Interviewer: A loop of PagL, a lipid A 3-O-deacylase from Umboniibacter, offers a negatively charged aspartate to a nanobody. Both chains are numbered sequentially, without an antibody numbering scheme.

The target is: MKTLRRFTFILTLPLWVASALVHANNFDVHSLVLNVGGGKQFDASQDNQLVAFDVEWWAWNRSPRQTLSIGSSVAQWRTNANMGAKVVNVVSIYPQLTLYYPQDFPVGKVFFQVRALGPSWLSENALGDRHQSRNFAFNARLAAGIVTPNDWIISLSYQHISNAGWSRTNDGWDSPINLAIGRRF

The starting nanobody is: QVQLVESGGGSVQAGGSLRLSCAASGSTSMLLAKAWFRQAPGKGREGVAVIRSSPYYADAVKGRFTISQDNAKNTLYLQMNSLKPEDTAMYYCAASTAYIPIFLLFEEGKYDYWGQGTQVTVSS

Predicted starting complex, target first:
């Protein structure tokens, strides 16, 4: 029952955001992206879930295959760990690099996307058994996907929160597989 | 690395129509915004129409001018209908490789690439 409720919530929320993105035409941002996913925490006995809403405020095409952008993210992480905080809200700001595969396909342009270090503020300094020293960390994301001819974004991603060794405690936490859907403007 | 060349200018009587073209060459996949600007004699250069994901128009031309593009031909168009003598100007094609928010779309300083211009003259 509880696992099924979480699973149902995860599935229905992306559909509502996707409907809004289809009808949105005049947002003053470069992109809006919803990420939903989760998986087992590496080296721990907890499962994590992620829902994140990403906005690119600015972008610059440095070359035909390289886009630099500035974005922000509002995310909620959840875990089934027995102890510690079960929910962490995360706000991030970051530079992002998008690399396009040189060959175009009928389905769209294939990309790989990197967010290596994004300054992030955490509502809790731990997610379950995974501890940070502070309510501050870095957001990292690797993604691969497509941008359709109609400017829809569809991708799979990995997302990670850690202090990158900045403090003594650097457990970090992961969402191994996330589905992303979004749109460019 | 991007070159823009305008064509289609000329003389027409008031109430007439013209269609301007801007051929883009080079690394055109880098362009995030494309625009038409114009400069009347003795005046500053002003934005006319911009296309990003959607078209945007200066108030003076709304309903009369239509911006469009053909990505297969790397060509930007400006259809100008119901022309008035005050539309007389040198028309320039411009493009940017950076995202430009709506409130800055008509700022000429946000555009990296410019054509040489094509003259449009509307007689009474």
């Amino acid at each position: 029952m509880k696992t099924l409720r979480r699973f149902t919530f995860i599935l229905t929320l992306p559909l509502w955001v996707a409907s809004a993105l289809v009808h949105a035409n005049n947002f003053d941002v470069h992109s809006l992206v919803l990420n939903v996913g989760g998986g087992k925490q590496f080296d721990a006995s907890q499962d994590n879930q992620l829902v994140a809403f990403d906005v690119e405020w600015w972008a610059w095409n440095r070359s035909p295959r390289q886009t630099l952008s500035i974005g922000s993210s509002v995310a909620q992480w959840r875990t089934n760990a027995n102890m510690g905080a079960k929910v962490v809200n995360v706000v991030s700001i970051y530079p992002q690099l998008t690399l396009y595969y040189p060959q175009d396909f009928p389905v769209g342009k294939v990309f790989f996307q990197v967010r290596a270090l994004g300054p992030s503020w955490l509502s809790e300094n731990a997610l379950g058994d995974r501890h940070q020293s502070r309510n501050f960390a870095f957001n990292a994301r690797l993604a691969a996907g497509i941008v359709t001819p109609n400017d829809w974004i569809i991708s799979l991603s990995y997302q990670h929160i850690s202090n990158a060794g900045w403090s003594r405690t650097n457990d970090g936490w992961d969402s191994p597989i996330n589905l992303a859907i979004g749109r460019r403007f | 690395q991007v070159q823009l060349v305008e064509s289609g200018g000329g003389s027409v009587q008031a109430g007439g129509s013209l269609r301007l073209s801007c051929a883009a060459s080079g690394s055109t996949s880098m362009l995030l915004a494309k625009a038409w600007f114009r400069q009347a004699p003795g005046k500053g250069r002003e934005g006319v129409a911009v296309i990003r994901s959607s078209p945007y128009y200066a108030d003076a031309v709304k309903g009369r001018f239509t911006i469009s593009q053909d990505n297969a031909k790397n060509t930007l168009y400006l259809q100008m209908n119901s022309l008035k003598p005050e539309d007389t100007a040198m028309y320039y094609c411009a493009a940017s490789t950076a995202y430009i928010p709506i409130f800055l779309l008509f700022e000429e300083g946000k555009y990296d690439y410019w054509g040489q211009g094509t003259q449009v003259t509307v007689s009474s």

How do they meet?

Designer: Every structure and outcome here is a computed prediction, untested by experiment. That aspartate, D28, forms a salt bridge with the nanobody's R52 in CDR2 and hydrogen bonds with Y99 and I102 in CDR3. The backbones of T97 and Y99 pair with a target strand at N61 and A59, and CDR1 lies alongside. Changes are always in the nanobody, and each mutant is compared with the parent, the best design so far.

Interviewer: What happens with S53→Y/I102→K?

Designer: The modelled interface deteriorates sharply. In the parent, S53 rests against the target's F185 and I102 against D28. The mutant has no reliable placement, so its contacts cannot tell us which change is responsible.

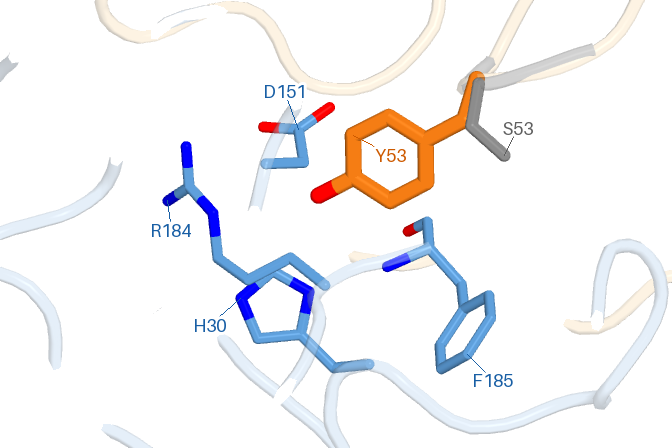
S53→Y overlaid on the parent's pose near H30 and F185, with the old side chain gray, the new one orange and target residues blue. Dashes in these pictures mark polar contacts in a single prediction; a bond that most other predictions lack is treated as absent in the text.

Interviewer: And T97→L/I102→K?

Designer: The modelled interface holds about level. L97 keeps the backbone hydrogen bond to the target's N61, which needs no threonine hydroxyl. K102 gives up packing against D28 but retains its backbone bond there. Lysine is therefore tolerable in this combination, though it forms no salt bridge.

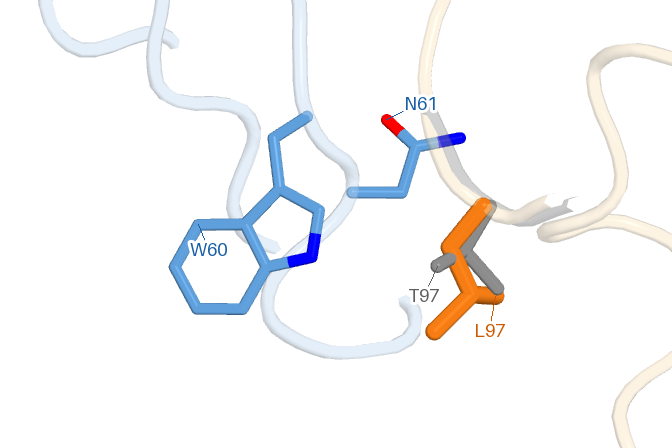
T97→L beside the target's W60 and N61.

Interviewer: What about S54→L/T97→L?

Designer: There is little change in the modelled interface. S54 has no consistent partner, whereas leucine reaches the target's N26 and D28, and L97 still pairs with N61. The nanobody's S53 and Y56 gain hydrogen bonds to that loop while I102 loses its own, so gains and losses may cancel.

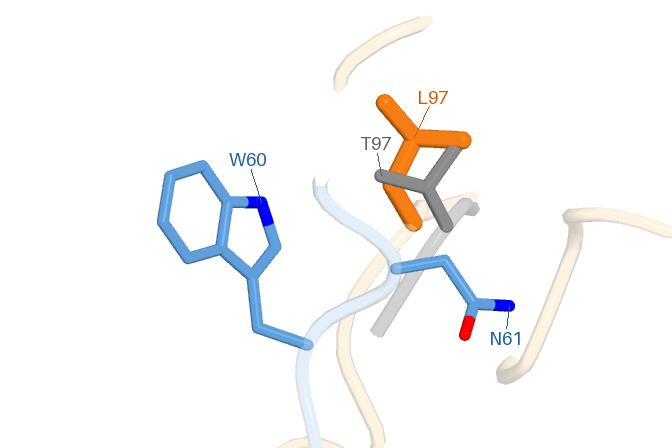
T97→L with target residues W60 and N61.

Interviewer: How does S53→Y/P101→F fare?

Designer: The modelled interface improves greatly, and this becomes the parent. Proline 101 only grazes the target's D28, while phenylalanine lies against D28, W57 and W58, plausibly because a broad ring suits tryptophan neighbours. Y53 keeps the F185 contact and hydrogen bonds to R183. The nanobody's Y99 trades its D28 hydrogen bond for packing and also engages W58. Neither change can take sole credit.

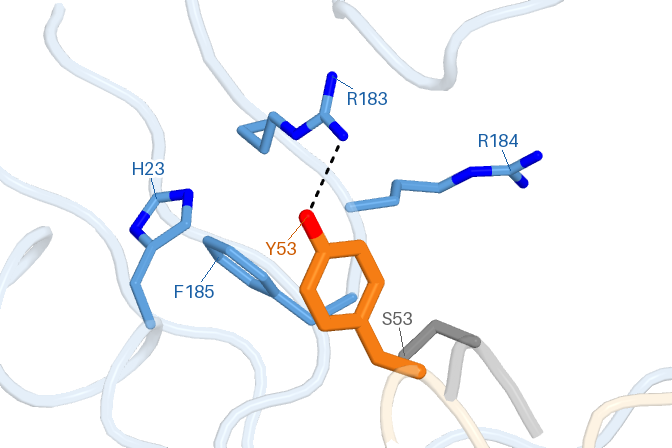
S53→Y among the target's H23, R183, R184 and F185.

Interviewer: What does L32→M/A98→P do?

Designer: It makes the modelled interface deteriorate badly, leaving no dependable pose. L32 normally touches the target's A59 and N61, and A98 touches W60. Proline lacks an amide hydrogen and restricts the backbone, so it may disturb the strand pairing on either side, but methionine could contribute too.

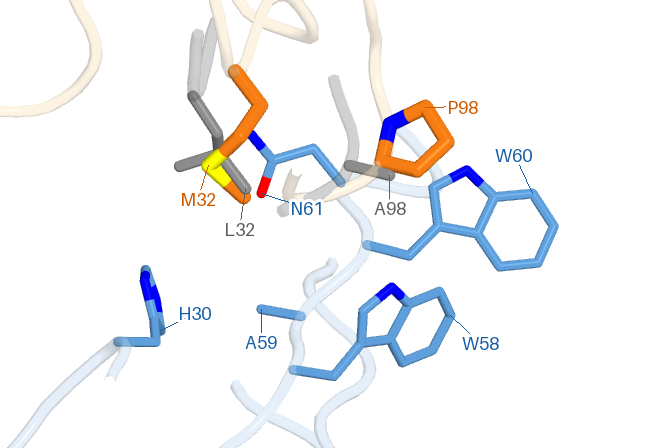
L32→M/A98→P beside the target's A59, W60 and N61.

Interviewer: And M30→S/T97→H?

Designer: Again the modelled interface deteriorates severely, with no trustworthy placement. The parent's M30 spans the target's N61, S63 and P64, a reach serine lacks. Histidine also puts a ring where residue 97 pairs with N61. Either could be the cause.

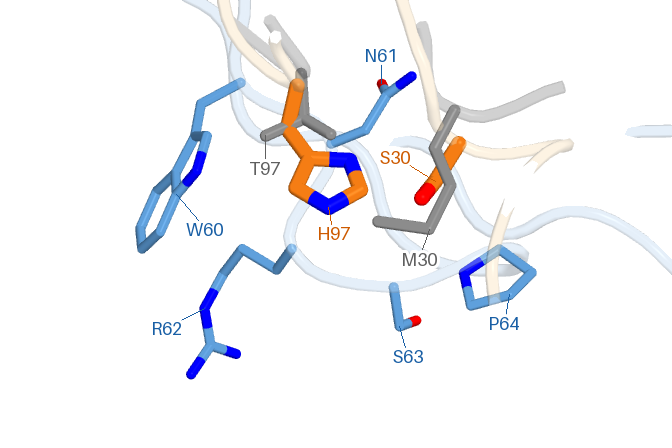
M30→S/T97→H along the target's W60 to P64.

Interviewer: What comes of Y53→S/Y99→R?

Designer: The modelled interface deteriorates. Serine loses the bond to the target's R183 and scarcely reaches F185. R99 preserves the backbone bonds to W58 and A59, but of the tyrosine's packing against D28, V29, H30, W58 and A59, only H30 remains. It hydrogen bonds to the V29 and F185 backbones without forming a salt bridge to D28. Lost packing at both positions is a plausible cost.

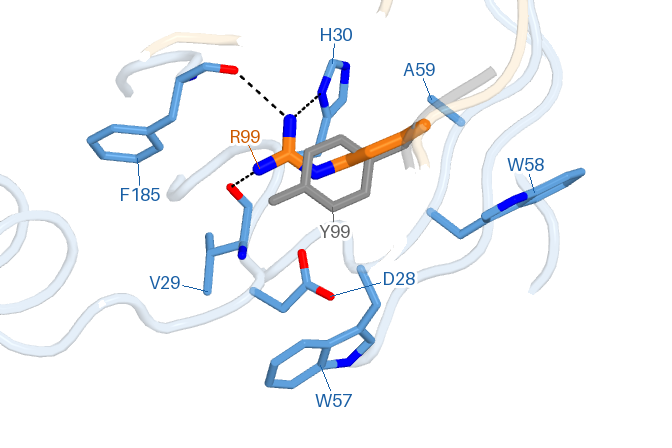
Y99→R near the target's V29, H30, A59 and F185.

Interviewer: How about Y56→I/Y99→M?

Designer: Here the modelled interface improves, and both changes carry forward. M99 keeps the tyrosine's packing partners and strand bonds, giving up the hydrogen bond to the target's V29. A flexible, nonpolar chain seems sufficient there. Residue 56 shifts from N25 to N26, the nanobody's R52 and Y53 gain hydrogen bonds to N26, and Y53 reaches V22. The benefit may lie partly in this closer fit of CDR2.

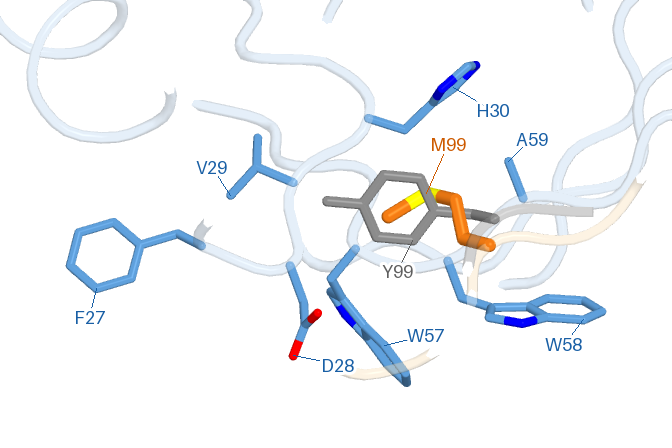
Y99→M between the target's D28 to H30 and W57 to A59.

Interviewer: What is the effect of S27→G/Y53→L?

Designer: The modelled interface is essentially unchanged. S27, in CDR1, only brushes the target's P64, so glycine sacrifices little. In this parent, Y53 lies against V22, H23, N26 and F185. Leucine keeps all but the N26 packing and retains the backbone bond to N26. The hydrogen bond to V29 goes, as does the nanobody's I56 contact. Nonpolar bulk may matter more here than the hydroxyl.

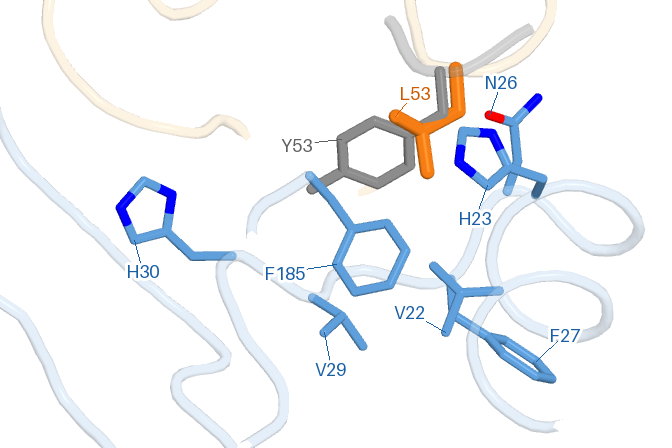
Y53→L among the target's V22, H23, N26 and F185.

Interviewer: And L32→I/S54→V?

Designer: The modelled interface stays much as it is. I32 touches the target's N61 but no longer A59. V54 loses serine's hydrogen bond to the H23 backbone, while keeping its own backbone bond to N26 and adding packing there. Small losses at the nanobody's R52 and Y53 also seem tolerated.

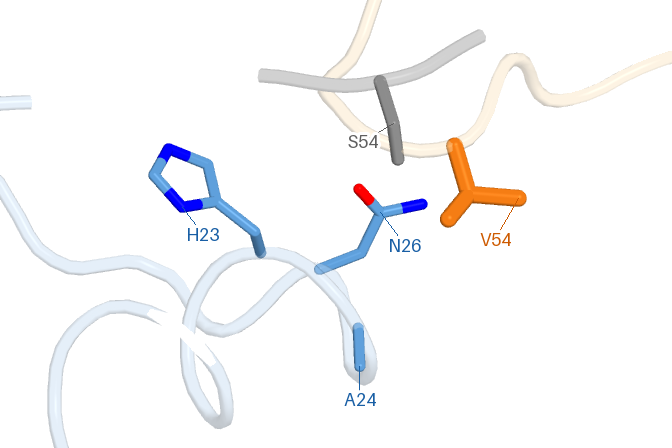
S54→V near the target's H23, A24 and N26.

Interviewer: Where does T97→A/I100→V lead?

Designer: To a comparable modelled interface. Alanine pairs with the target's N61 just as threonine and leucine do, consistent with a backbone role. Residue 100 only skims D28 in either form. The nanobody's M99 adds a contact with W57, without evident benefit.

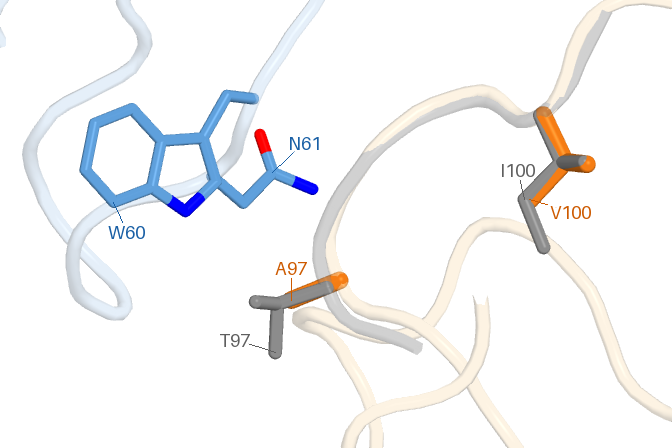
T97→A/I100→V with the target's W60 and N61.

Interviewer: What happens with R52→L/Y53→W?

Designer: The modelled interface deteriorates markedly. Leucine still touches the target's D28, but cannot replace arginine's salt bridge or its hydrogen bonds to the N26 and F27 backbones. W53 retains only V22, and the nanobody's S54 and I56 lose their contacts too. Removing the charge probably loosens CDR2, although the larger ring may also fit poorly.

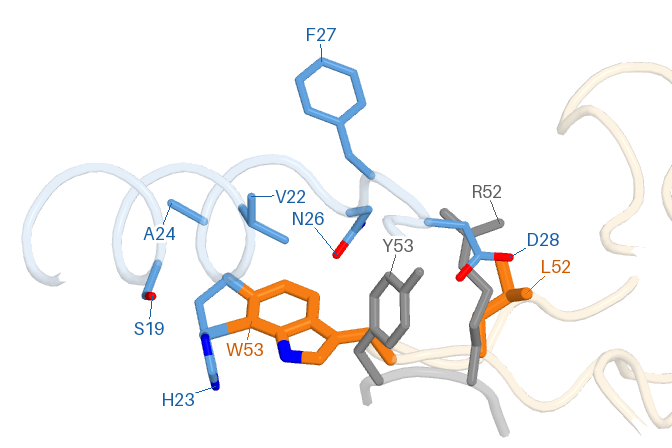
R52→L/Y53→W near the target's V22, N26, F27 and D28.

Interviewer: And R52→Y/S54→T?

Designer: The modelled interface deteriorates steeply, and no convincing pose emerges. Tyrosine can donate a hydrogen bond but offers no positive charge to the target's D28. Threonine adds a methyl group where S54 bonds to H23 and N26. This pair alone cannot separate their effects.

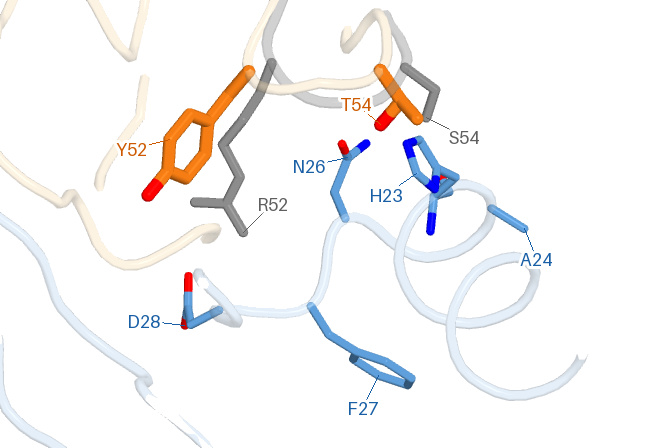
R52→Y/S54→T overlaid on the parent's pose near the target's H23, N26 and D28.

Interviewer: What about S27→R/S54→T?

Designer: The modelled interface neither gains nor loses appreciably. R27 reaches the target's P64 more fully than serine. T54 keeps the backbone bond to N26 and drops the bond to H23, while the nanobody's I56 loses its N26 contact. Since threonine is tolerated here, R52→Y is the likelier cause of the previous result.

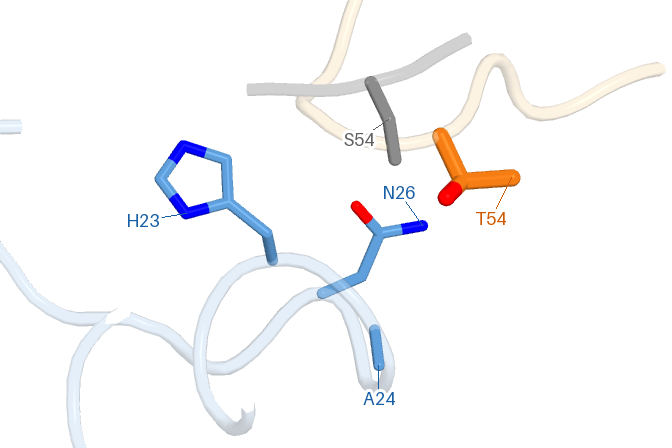
S54→T beside the target's H23, A24 and N26.

Interviewer: How does R52→N/Y53→D fare?

Designer: The modelled interface deteriorates drastically, without a credible placement. Asparagine is shorter than arginine and neutral, so it cannot form the salt bridge to the target's D28. Aspartate brings negative charge near that same loop and replaces the ring lying against V22 and F185. Both could hurt.

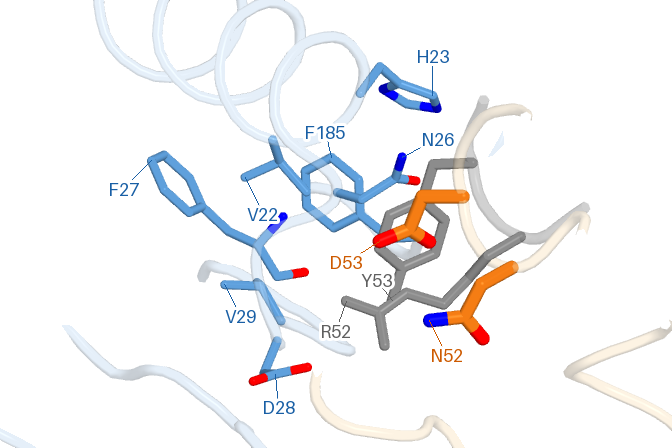
R52→N/Y53→D overlaid on the parent's pose near the target's V22, D28 and F185.

Interviewer: And Y53→S/M99→F?

Designer: A large deterioration of the modelled interface follows. F99 reproduces methionine's contacts. S53 keeps the target's F185 and hydrogen bonds to N25 and N26, but leaves V22 and H23, while the nanobody's R52 and S54 lose bonds to this region. That points toward the small serine, though phenylalanine is not cleared.

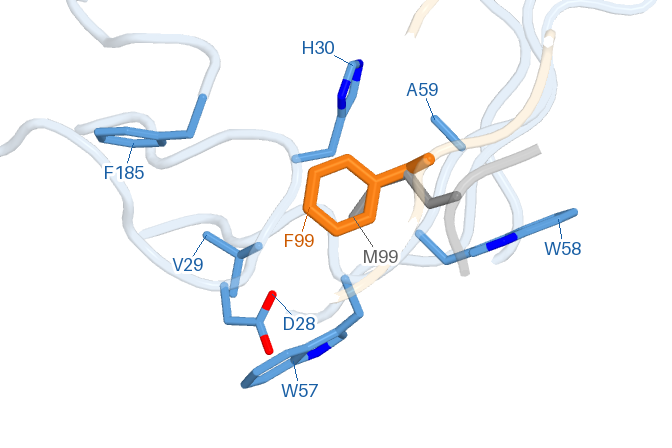
M99→F among the target's V29, H30, W58 and A59.

Interviewer: What does R52→N/I102→S do?

Designer: The modelled interface deteriorates heavily. N52 hardly reaches the target's D28 and loses the bonds to N26 and F27. S102 has no lasting contact, whereas isoleucine lies against N26 and D28 and bonds to D28 through its backbone. The nanobody's Y53 also slips from V22 and H23. Both CDRs appear to lose their hold on the target loop.

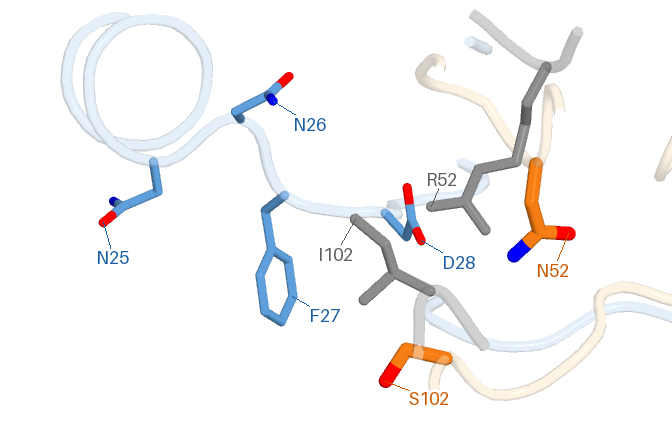
R52→N/I102→S beside the target's N25 to D28.

Interviewer: Which design comes out best overall?

Designer: The one carrying S53→Y/Y56→I/Y99→M/P101→F. Its modelled interface is greatly improved over the start and is predicted with confidence.

Its sequence is: QVQLVESGGGSVQAGGSLRLSCAASGSTSMLLAKAWFRQAPGKGREGVAVIRYSPIYADAVKGRFTISQDNAKNTLYLQMNSLKPEDTAMYYCAASTAMIFIFLLFEEGKYDYWGQGTQVTVSS

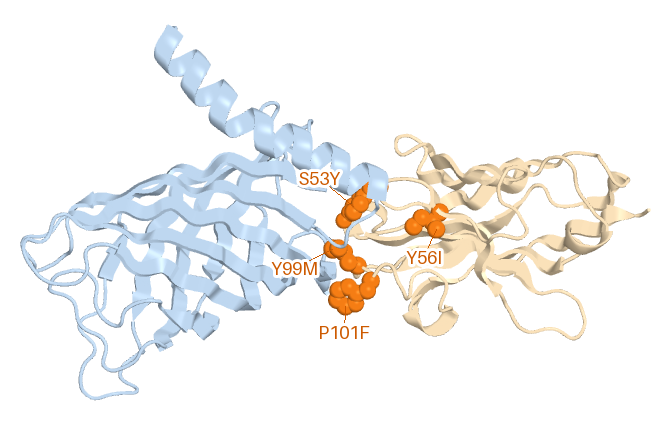
The whole final complex, with the target pale blue, the nanobody pale orange and side chains that differ from the start as orange spheres.

Interviewer: What does this target want from a binder?

Designer: The predictions favor a hold on both the N26 to D28 loop and the W57 to N61 strand. For the loop, they favor arginine at binder position 52, matching D28's charge and bonding to the nearby backbone. Every mutant replacing it does much worse, though each carries a second change. Next door, 53 suits tyrosine or leucine against V22, H23 and F185, with isoleucine at 56 and 102 covering N26.

Along the strand, they favor intact backbone pairing at binder positions 97 and 99, methionine at 99, and phenylalanine at 101 against the target's tryptophans. M30 and L32 cover the N61 end. Positions 27, 54, 97 and 100 accept some variation without gain.

The predictions argue against removing the charge at 52 or shrinking 53 to serine. With less certainty about individual blame, they also disfavor aspartate or tryptophan at 53, arginine at 99, proline at 98, histidine at 97, and serine at 30 or 102.